The target is diadenosine tetraphosphate (Ap4A) hydrolase from Micrococcales, an enzyme that breaks down the dinucleotide Ap4A. The binder is a 66-residue helical minibinder. Everything reported here, from the shape of each complex to the effect of each swap, is computed by a model and has not been measured in a laboratory.

Target sequence: MLVPERPRSGETDPAECWHCRPDPSTIWQDDLWQLRSGGLPTGLPFLGGFAPREHVLLEDAPLEVLAALGPLMQRISNAVKEVPGVARCHFGRWNDGSAHLHLHALARPAGMMRARGVNLAYWDDVLPPLEPELQAENIRLVAAAMAAGGGEDLTA

Starting binder: LKEYKKFLRKYLDALREGPEDFSPDEVAAVMLEALRIIEENPEDPEVFKALDILRQIRRAHFGNSR

Predicted starting complex, target first:
């Protein structure tokens, strides 16, 4: 069954793009990229999204933005693994919610074997959230680890 | 698992009808117990249905995760 799709955030009007608006969940940024986490409760040790600060699609992003992506993924993976109980940092791009280029970073808890692979995002839907104070502490750890390599820790 | 799934459905219905009657700690404990039971019965044909009810319980009390 096929249905008409509504436009994604920022698809028809960049002024309505969630990634372009200031948001309290931005925990780290540099001149090109921003990392957000904590806008919603999660049962994962860390759940975040990272996106260019400029409103671009993957298909038309400037080369300097794209060139930064590989090193950024490495840094985010290392930062997320500093959170206690993390086995792996998974990355996802589903591209159905916002036109603005963005990727997700999801921490897979060590020992949570049914959440492996593609199942991790779904498993986040069935886990009760972390205690708010623990989620906030994990976010501070990631933001601090990111800032150690450059950019600004926005949780301090 | 089939009988436990029925419990989860009734729990979801009660949660939706009177959300003020349930604490976050209580709902989290029910969800964790459900996950434990599902993990102990990995081959049960009802596993995916039980997980879907659990997802609805999470959304009903804690909202979306993303």
């Amino acid at each position: 069954m096929l249905v008409p799709e509504r436009p994604r955030s920022g698809e028809t009007d960049p002024a309505e793009c969630w990634h372009c608006r200031p948001d309290p969940s931005t925990i780290w940024q540099d001149d090109l990229w921003q990392l957000r986490s904590g806008g919603l409760p999660t049962g994962l040790p860390f759940l975040g999204g990272f996106a260019p600060r400029e409103h671009v699609l993957l298909e038309d992003a400037p080369l300097e933005v794209l060139a930064a992506l590989g090193p950024l993924m490495q840094r985010i993976s290392n930062a997320v693994k500093e959170v206690p109980g993390v086995a792996r940092c998974h990355f996802g791009r589903w591209n159905d919610g916002s036109a603005h280029l963005h990727l997700h970073a999801l921490a897979r808890p060590a020992g949570m074997m049914r959440a492996r692979g593609v199942n991790l995002a779904y498993w986040d839907d069935v886990l009760p959230p972390l205690e708010p104070e623990l989620q906030a502490e994990n976010i501070r750890l990631v933001a601090a680890a990111m800032a150690a390599g450059g950019g600004e820790d926005l949780t301090a | 698992l089939k009988e436990y799934k029925k419990f989860l459905r009734k729990y979801l219905d009660a949660l939706r009808e009177g959300p003020e009657d349930f604490s976050p700690d209580e709902v989290a404990a029910v969800m964790l117990e459900a996950l434990r039971i599902i993990e102990e019965n990995p081959e049960d044909p009802e596993v995916f249905k039980a997980l879907d009810i659990l997802r609805q319980i999470r959304r009903a009390h804690f909202g979306n995760s993303r």

The starting design lays its second and third helices, plus its C-terminal tail, against one face of the target. That face combines a helix (Ala121 to Val126), the loop after it (Leu127 to Glu131), Arg114 and a loop around Pro41. From the binder's helix 2, Ala28, Met31 and Leu32 rest on the target's Leu127 and Pro128, Leu35 meets Trp123, and Glu39 lies against Arg114. From helix 3, Leu51 and Leu54 cover Trp123 and Val126, while Phe62 touches Pro129. Binder Arg55, Arg58, Ser65 and Arg66 all reach the acidic pair Asp124 and Asp125 or its surroundings. One awkward spot is binder Asp25, which sits near the target's Glu131, negative facing negative.

This design is the first baseline. Each mutant below is compared with the baseline of its moment.

## Mutant 1: R55W + S65H

Both swaps face the target's acidic patch. Binder Arg55 lies against Asp125, and Ser65 hydrogen-bonds to Asp124 and Asp125.

Predicted affinity is much lower, so the baseline stays. The model finds no reliable placement for this mutant, leaving no new contacts to read. Losing the positive charge of Arg55 beside an aspartate may contribute, but the two swaps cannot be separated.

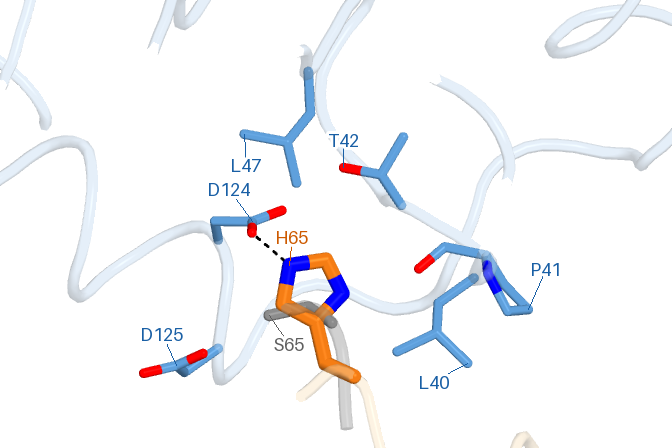
Close-up of S65H, with the old side chain in gray, the new one in orange, and the target's Leu40, Pro41, Thr42, Leu47, Asp124 and Asp125 in blue. In every panel, a dashed line is a polar contact in that particular model; the discussion ignores those that don't recur across predictions.

## Mutant 2: H61Y + N64P

Binder His61, late in helix 3, has no lasting contact with the target. Asn64, in the tail, only grazes the target's Leu40 and Pro41.

With both swaps in place, predicted affinity is higher, and this mutant becomes the baseline. Tyr61 still has no lasting contact and Pro64 still only grazes the same loop. Nearby, Ser65 now also rests on Asp124, while Arg58 gives up a hydrogen bond to the Asp124 backbone and its packing on Leu127. Proline restricts the backbone, so it may steady the tail, though the gain belongs to the pair.

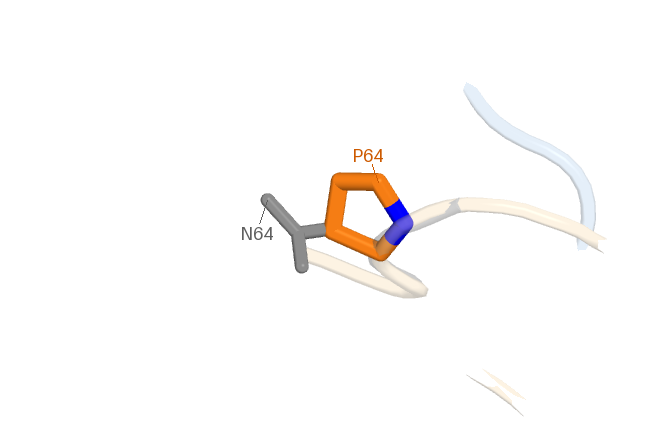
Close-up of N64P, where no target residue is near enough to be drawn.

## Mutant 3: I38T

Binder Ile38, on helix 2, brushes the target's Arg114 without gripping it. The swap puts a small polar side chain there.

The model favors it: predicted affinity is higher, and I38T joins the baseline. The backbone of Thr38 now hydrogen-bonds to Arg114, and Met31 gains contact with Val126, while Ser65 loses its hydrogen bond to Asp124. A polar residue probably sits more comfortably than a greasy one beside a charged arginine.

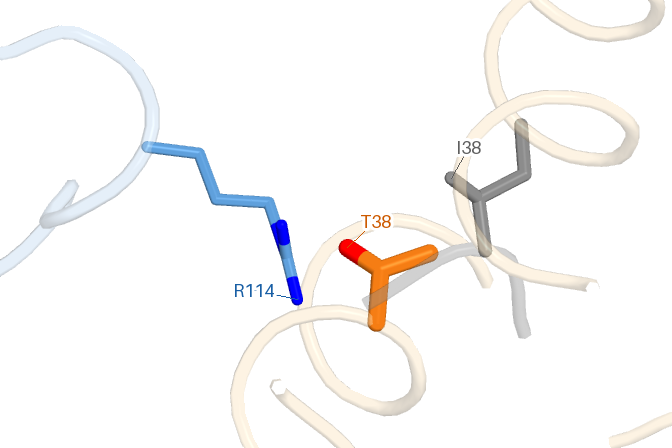
Close-up of I38T beside the target's Arg114.

## Mutant 4: R58W

In the baseline, the side chain of binder Arg58 hydrogen-bonds to the target's backbone at Asp124 and Leu127, and also lies against Asp125 and Pro129. Tryptophan is large and aromatic but uncharged.

Predicted affinity is much lower, and the baseline is unchanged. No dependable pose emerges for Trp58. The likely cost is the loss of arginine's positive charge in an acidic neighborhood.

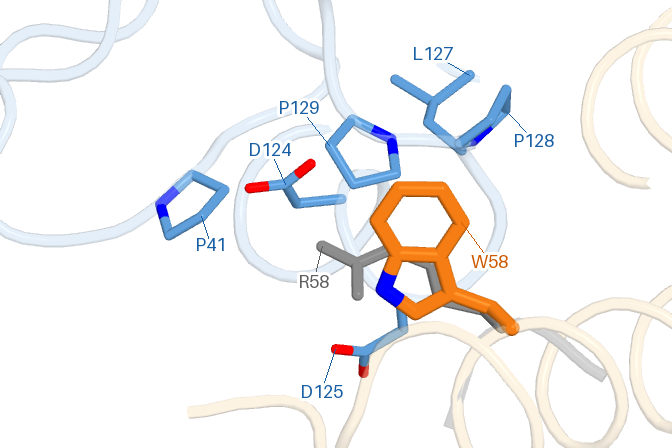
Close-up of R58W, laid onto the earlier design's pose, with the target's Pro41, Asp124, Asp125, Leu127, Pro128 and Pro129.

## Mutant 5: A28L

Small binder Ala28 sits against the target's Pro128. Leucine offers more greasy surface at the same spot.

The result is much lower predicted affinity, and the baseline holds. Leu28 still touches Pro128, and there are gains elsewhere: Leu51 reaches Tyr122, Ser65 hydrogen-bonds to Asp124, and Arg66 meets Leu47. But Met31 loses both Val126 and Leu127, and Asp25 is no longer close to Glu131. The extra bulk probably disturbs how helix 2 fits.

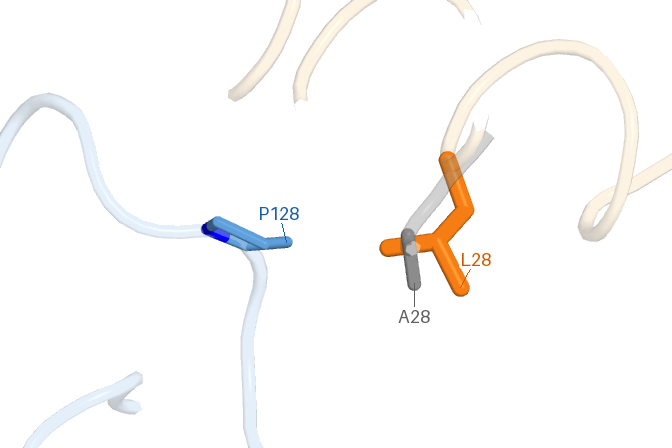
Close-up of A28L against the target's Pro128.

## Mutant 6: D25A + R58I

D25A removes the negative charge near the target's Glu131. R58I replaces the arginine that bonds to the backbone of Asp124 and Leu127 and touches Asp125 and Pro129.

Predicted affinity is much lower; the baseline remains. Neither new residue can be placed with confidence. Isoleucine can supply neither charge nor side-chain hydrogen bonds, and R58W alone is also strongly unfavorable, so position 58 is a plausible culprit. Whether D25A helps or hurts stays hidden.

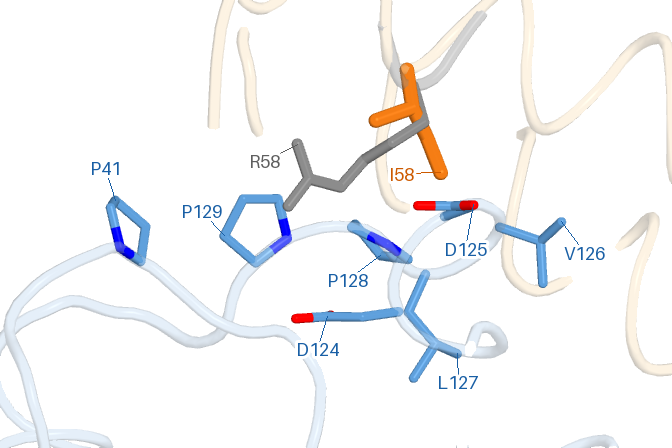
Close-up of R58I, laid onto the earlier design's pose, with the target's Pro41, Asp124, Asp125, Val126, Leu127, Pro128 and Pro129.

## Mutant 7: F62Y + S65R

Binder Phe62 packs against the target's Pro128 and Pro129. Ser65 rests on Asp124 and hydrogen-bonds to Asp125.

Once again predicted affinity is much lower, and the baseline is kept. Tyr62 retains both prolines, but Arg65 finds no lasting partner despite the acidic residues nearby. The loss of Ser65's contacts is a likely part of the cost, although F62Y may contribute too.

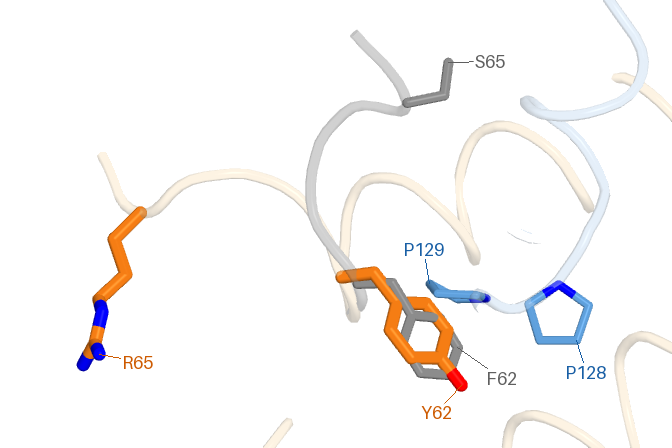
Close-up of F62Y and S65R, with the old binder laid onto the new pose and the target's Pro128 and Pro129.

## Mutant 8: S65R

Here S65R is made alone, on the same baseline, where Ser65 touches Asp124 and hydrogen-bonds to Asp125.

Predicted affinity is lower, though the drop is less severe than for the previous pair. The baseline stays. This time Arg65 does form a salt bridge with Asp125 and rests on Asp124, while Met31 loses Val126. Binder Arg66 already pairs with Asp125 in the starting design, so a second positive charge may add little.

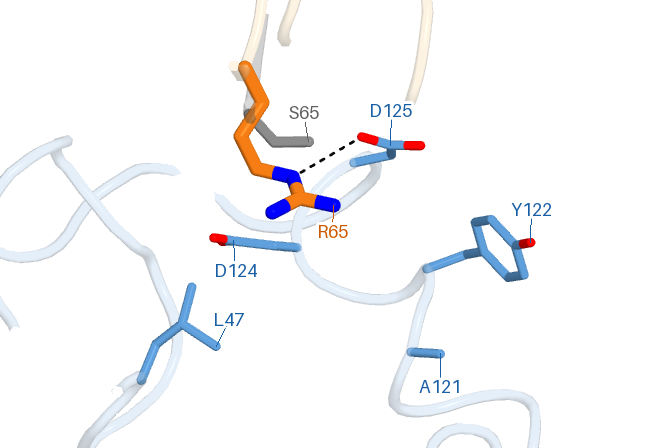
Close-up of S65R with the target's Leu47, Ala121, Tyr122, Asp124 and Asp125.

## Mutant 9: E39M

Binder Glu39 lies along the target's Met112, Met113 and Arg114, and its side chain hydrogen-bonds to the backbone of Met113 and Arg114. Methionine is similar in length but uncharged.

Predicted affinity is much lower, leaving the baseline in place. Met39 touches Arg114 and Trp123, and Leu51 gains Tyr122, but the hydrogen bonds at position 39 vanish and Arg58 loses Pro129. Giving up a negative charge beside Arg114 is the likely penalty.

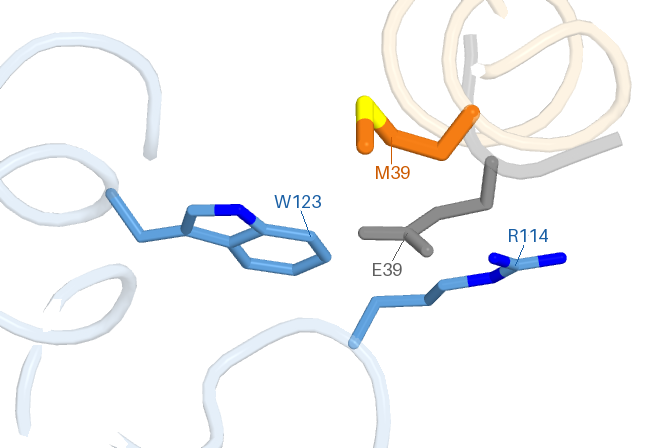
Close-up of E39M, with the old binder laid onto the new pose and the target's Arg114 and Trp123.

## Mutant 10: R55E + R58Y

Binder Arg55 packs on the target's Asp125. Arg58 also touches Asp125, along with Pro129, and bonds to the backbone of Asp124 and Leu127.

Together the swaps give much lower predicted affinity, and the baseline stands. The model settles on no trustworthy pose. Glu55 would bring a negative charge toward an aspartate, and Tyr58 lacks arginine's charge; either could be to blame.

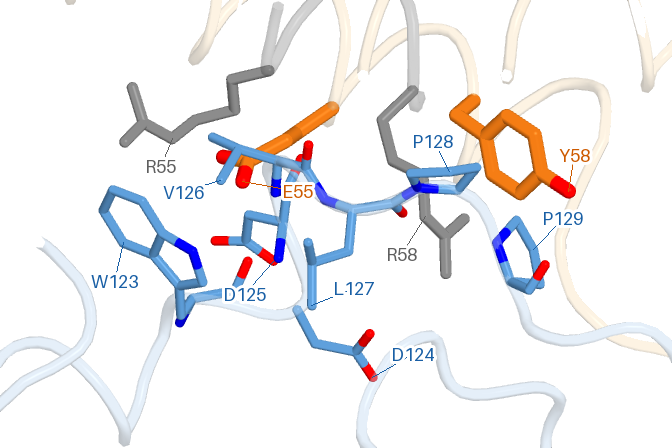
Close-up of R55E and R58Y, laid onto the earlier design's pose, with the target's Trp123, Asp124, Asp125, Val126, Leu127, Pro128 and Pro129.

## Mutant 11: E46D

Binder Glu46, on helix 3, has no lasting contact with the target. Aspartate keeps the negative charge on a shorter side chain.

Predicted affinity is higher, and E46D enters the baseline. Asp46 touches nothing on the target either. The one gain is a hydrogen bond from the backbone of Leu35 to Arg114. How a swap away from the interface brings this about is not explained by the contacts.

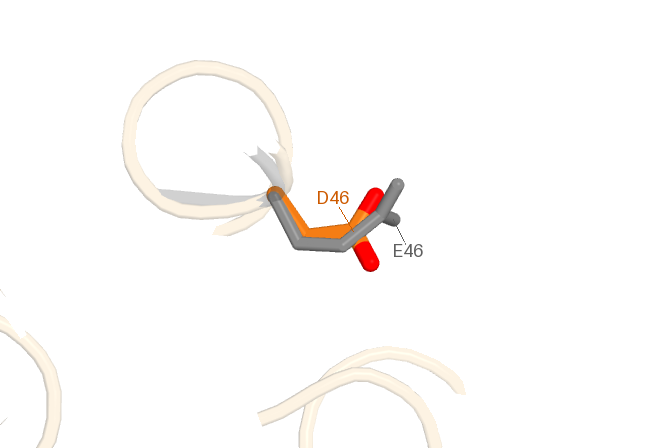
Close-up of E46D, with the old binder laid onto the new pose and no target residue near enough to be drawn.

## Mutant 12: L54V

Binder Leu54 packs against the target's Val126. Valine is also greasy, but smaller.

Predicted affinity is lower, so the baseline keeps Leu54. Val54 still meets Val126, and both Arg58 and Ser65 gain hydrogen bonds to Asp124, Arg58's being to its backbone. Met31, however, loses Val126. The smaller side chain probably fills this greasy contact less well.

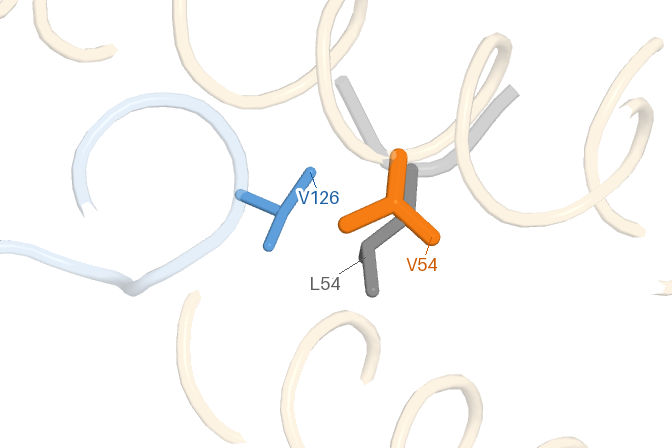
Close-up of L54V against the target's Val126.

## Mutant 13: M31Y

Binder Met31 spans the target's Val126, Leu127 and Pro128. Tyrosine replaces its flexible chain with a rigid ring.

This swap brings much lower predicted affinity, and the baseline is retained. Tyr31 has no dependable pose. A bulky ring may not fit where methionine can bend.

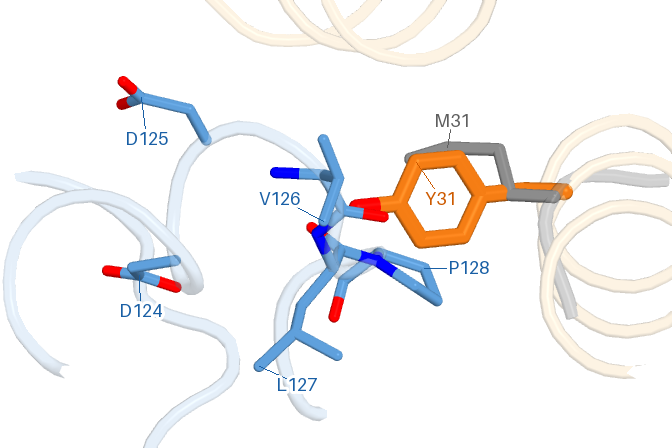
Close-up of M31Y, laid onto the earlier design's pose, with the target's Asp124, Asp125, Val126, Leu127 and Pro128.

## Mutant 14: M31I + S65L

Met31 again covers Val126, Leu127 and Pro128, while Ser65 rests on Asp124 and hydrogen-bonds to Asp125.

Predicted affinity is much lower, and the baseline does not move. No pose is reliable. Leu65 cannot hydrogen-bond through its side chain, and Ile31 is shorter and stiffer than methionine; the pair does not reveal which matters more.

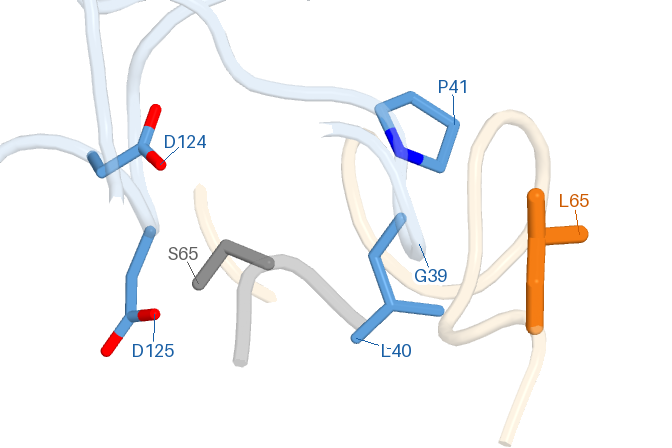
Close-up of S65L, laid onto the earlier design's pose, with the target's Gly39, Leu40, Pro41, Asp124 and Asp125.

## Mutant 15: E39Y + R58H

Binder Glu39 packs on the target's Arg114. Arg58 bonds to the backbone of Pro41 and Leu127 and touches Asp125 and Pro129.

Predicted affinity falls to a much lower level, and the baseline survives. The mutant has no convincing pose. Tyr39 lacks glutamate's negative charge, and His58 is shorter and less reliably charged than arginine, so both swaps are suspects.

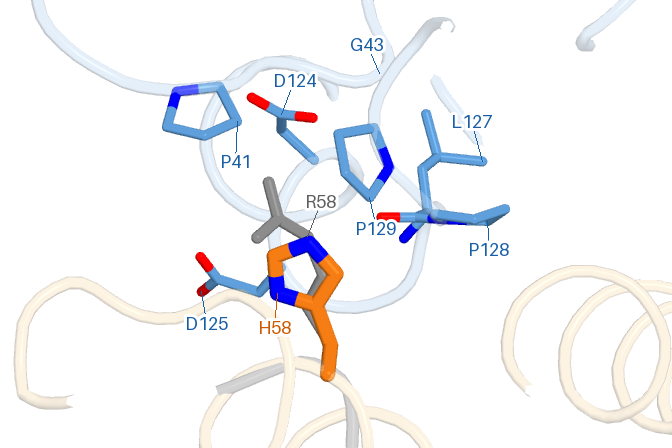
Close-up of R58H, laid onto the earlier design's pose, with the target's Pro41, Gly43, Asp124, Asp125, Leu127, Pro128 and Pro129.

## Mutant 16: E39T + L54F

Glu39 faces the target's Arg114, and Leu54 packs on Val126. One swap removes a charge; the other adds an aromatic ring.

Predicted affinity is much lower, with the baseline unchanged and no firm pose for the mutant. Thr39 cannot offer Arg114 a negative charge, and Phe54 may be too bulky. Their shares remain unknown.

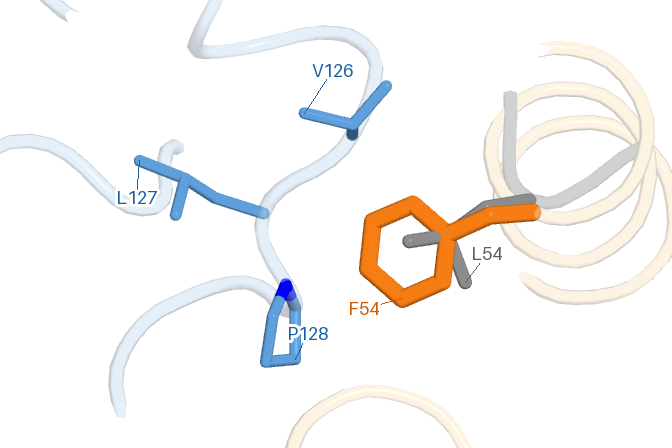
Close-up of L54F, laid onto the earlier design's pose, with the target's Val126, Leu127 and Pro128.

## Mutant 17: M31V + R55W

Met31 covers Val126, Leu127 and Pro128, and Arg55 lies against Asp125.

Predicted affinity is much lower, and the baseline stays. Neither new side chain is placed with confidence. Val31 is shorter than methionine and Trp55 lacks arginine's charge, so either loss could matter.

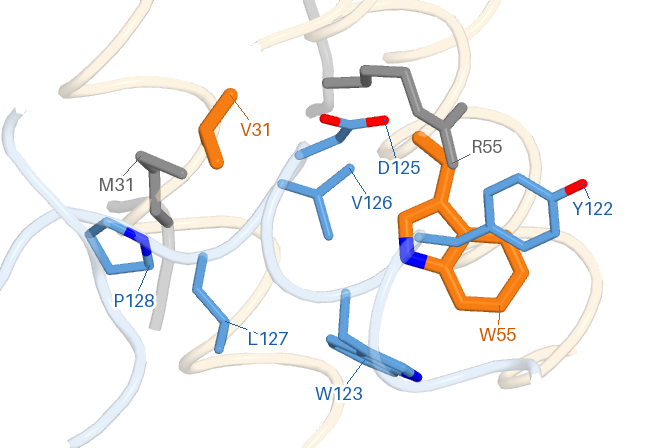
Close-up of M31V and R55W with the target's Tyr122, Trp123, Asp125, Val126, Leu127 and Pro128.

## The best design

The overall best is mutant 11, which carries H61Y, N64P, I38T and E46D. Its predicted affinity is much higher than the starting design's, and its modelled interface is confident.

Final binder: LKEYKKFLRKYLDALREGPEDFSPDEVAAVMLEALRITEENPEDPDVFKALDILRQIRRAYFGPSR

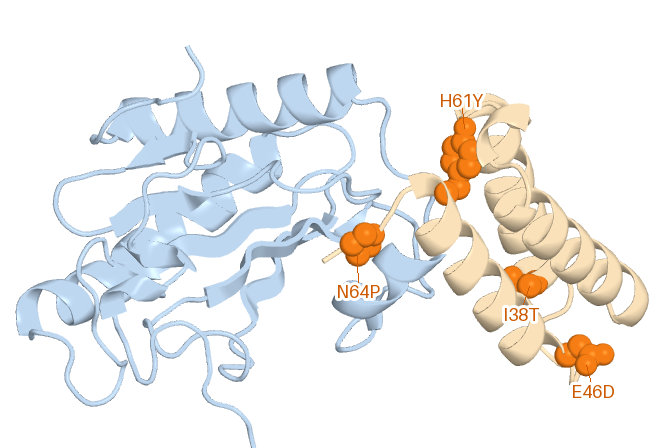
The whole final complex, with the target in pale blue, the binder in pale orange, and the side chains that differ from the start as orange spheres.

## What this target wants from a binder

The predictions favor a greasy center with charged residues around it. Against Val126, Leu127 and Pro128, they favor methionine at binder position 31 and leucine at 54. Tyrosine at 31 and valine at 54 each do worse alone; isoleucine and valine at 31 and phenylalanine at 54 fail only in company. Position 28 should stay small, as leucine there is costly.

Toward Asp124 and Asp125, the predictions favor arginine at 58: tryptophan alone fails badly, as do the pairs containing isoleucine, tyrosine or histidine. Arginine at 55 also looks valuable, but it is never tested alone. Serine suits 65 better than arginine, so adding positive charge is not automatically a gain.

Near Arg114, keep glutamate at 39 and threonine at 38. Avoid trading glutamate for methionine; tyrosine and threonine at 39 are tested only in failing pairs. Asp25 near Glu131 remains an open question. Finally, residues with little or no contact deserve attention: E46D, and H61Y with N64P, raise predicted affinity without gripping the target themselves.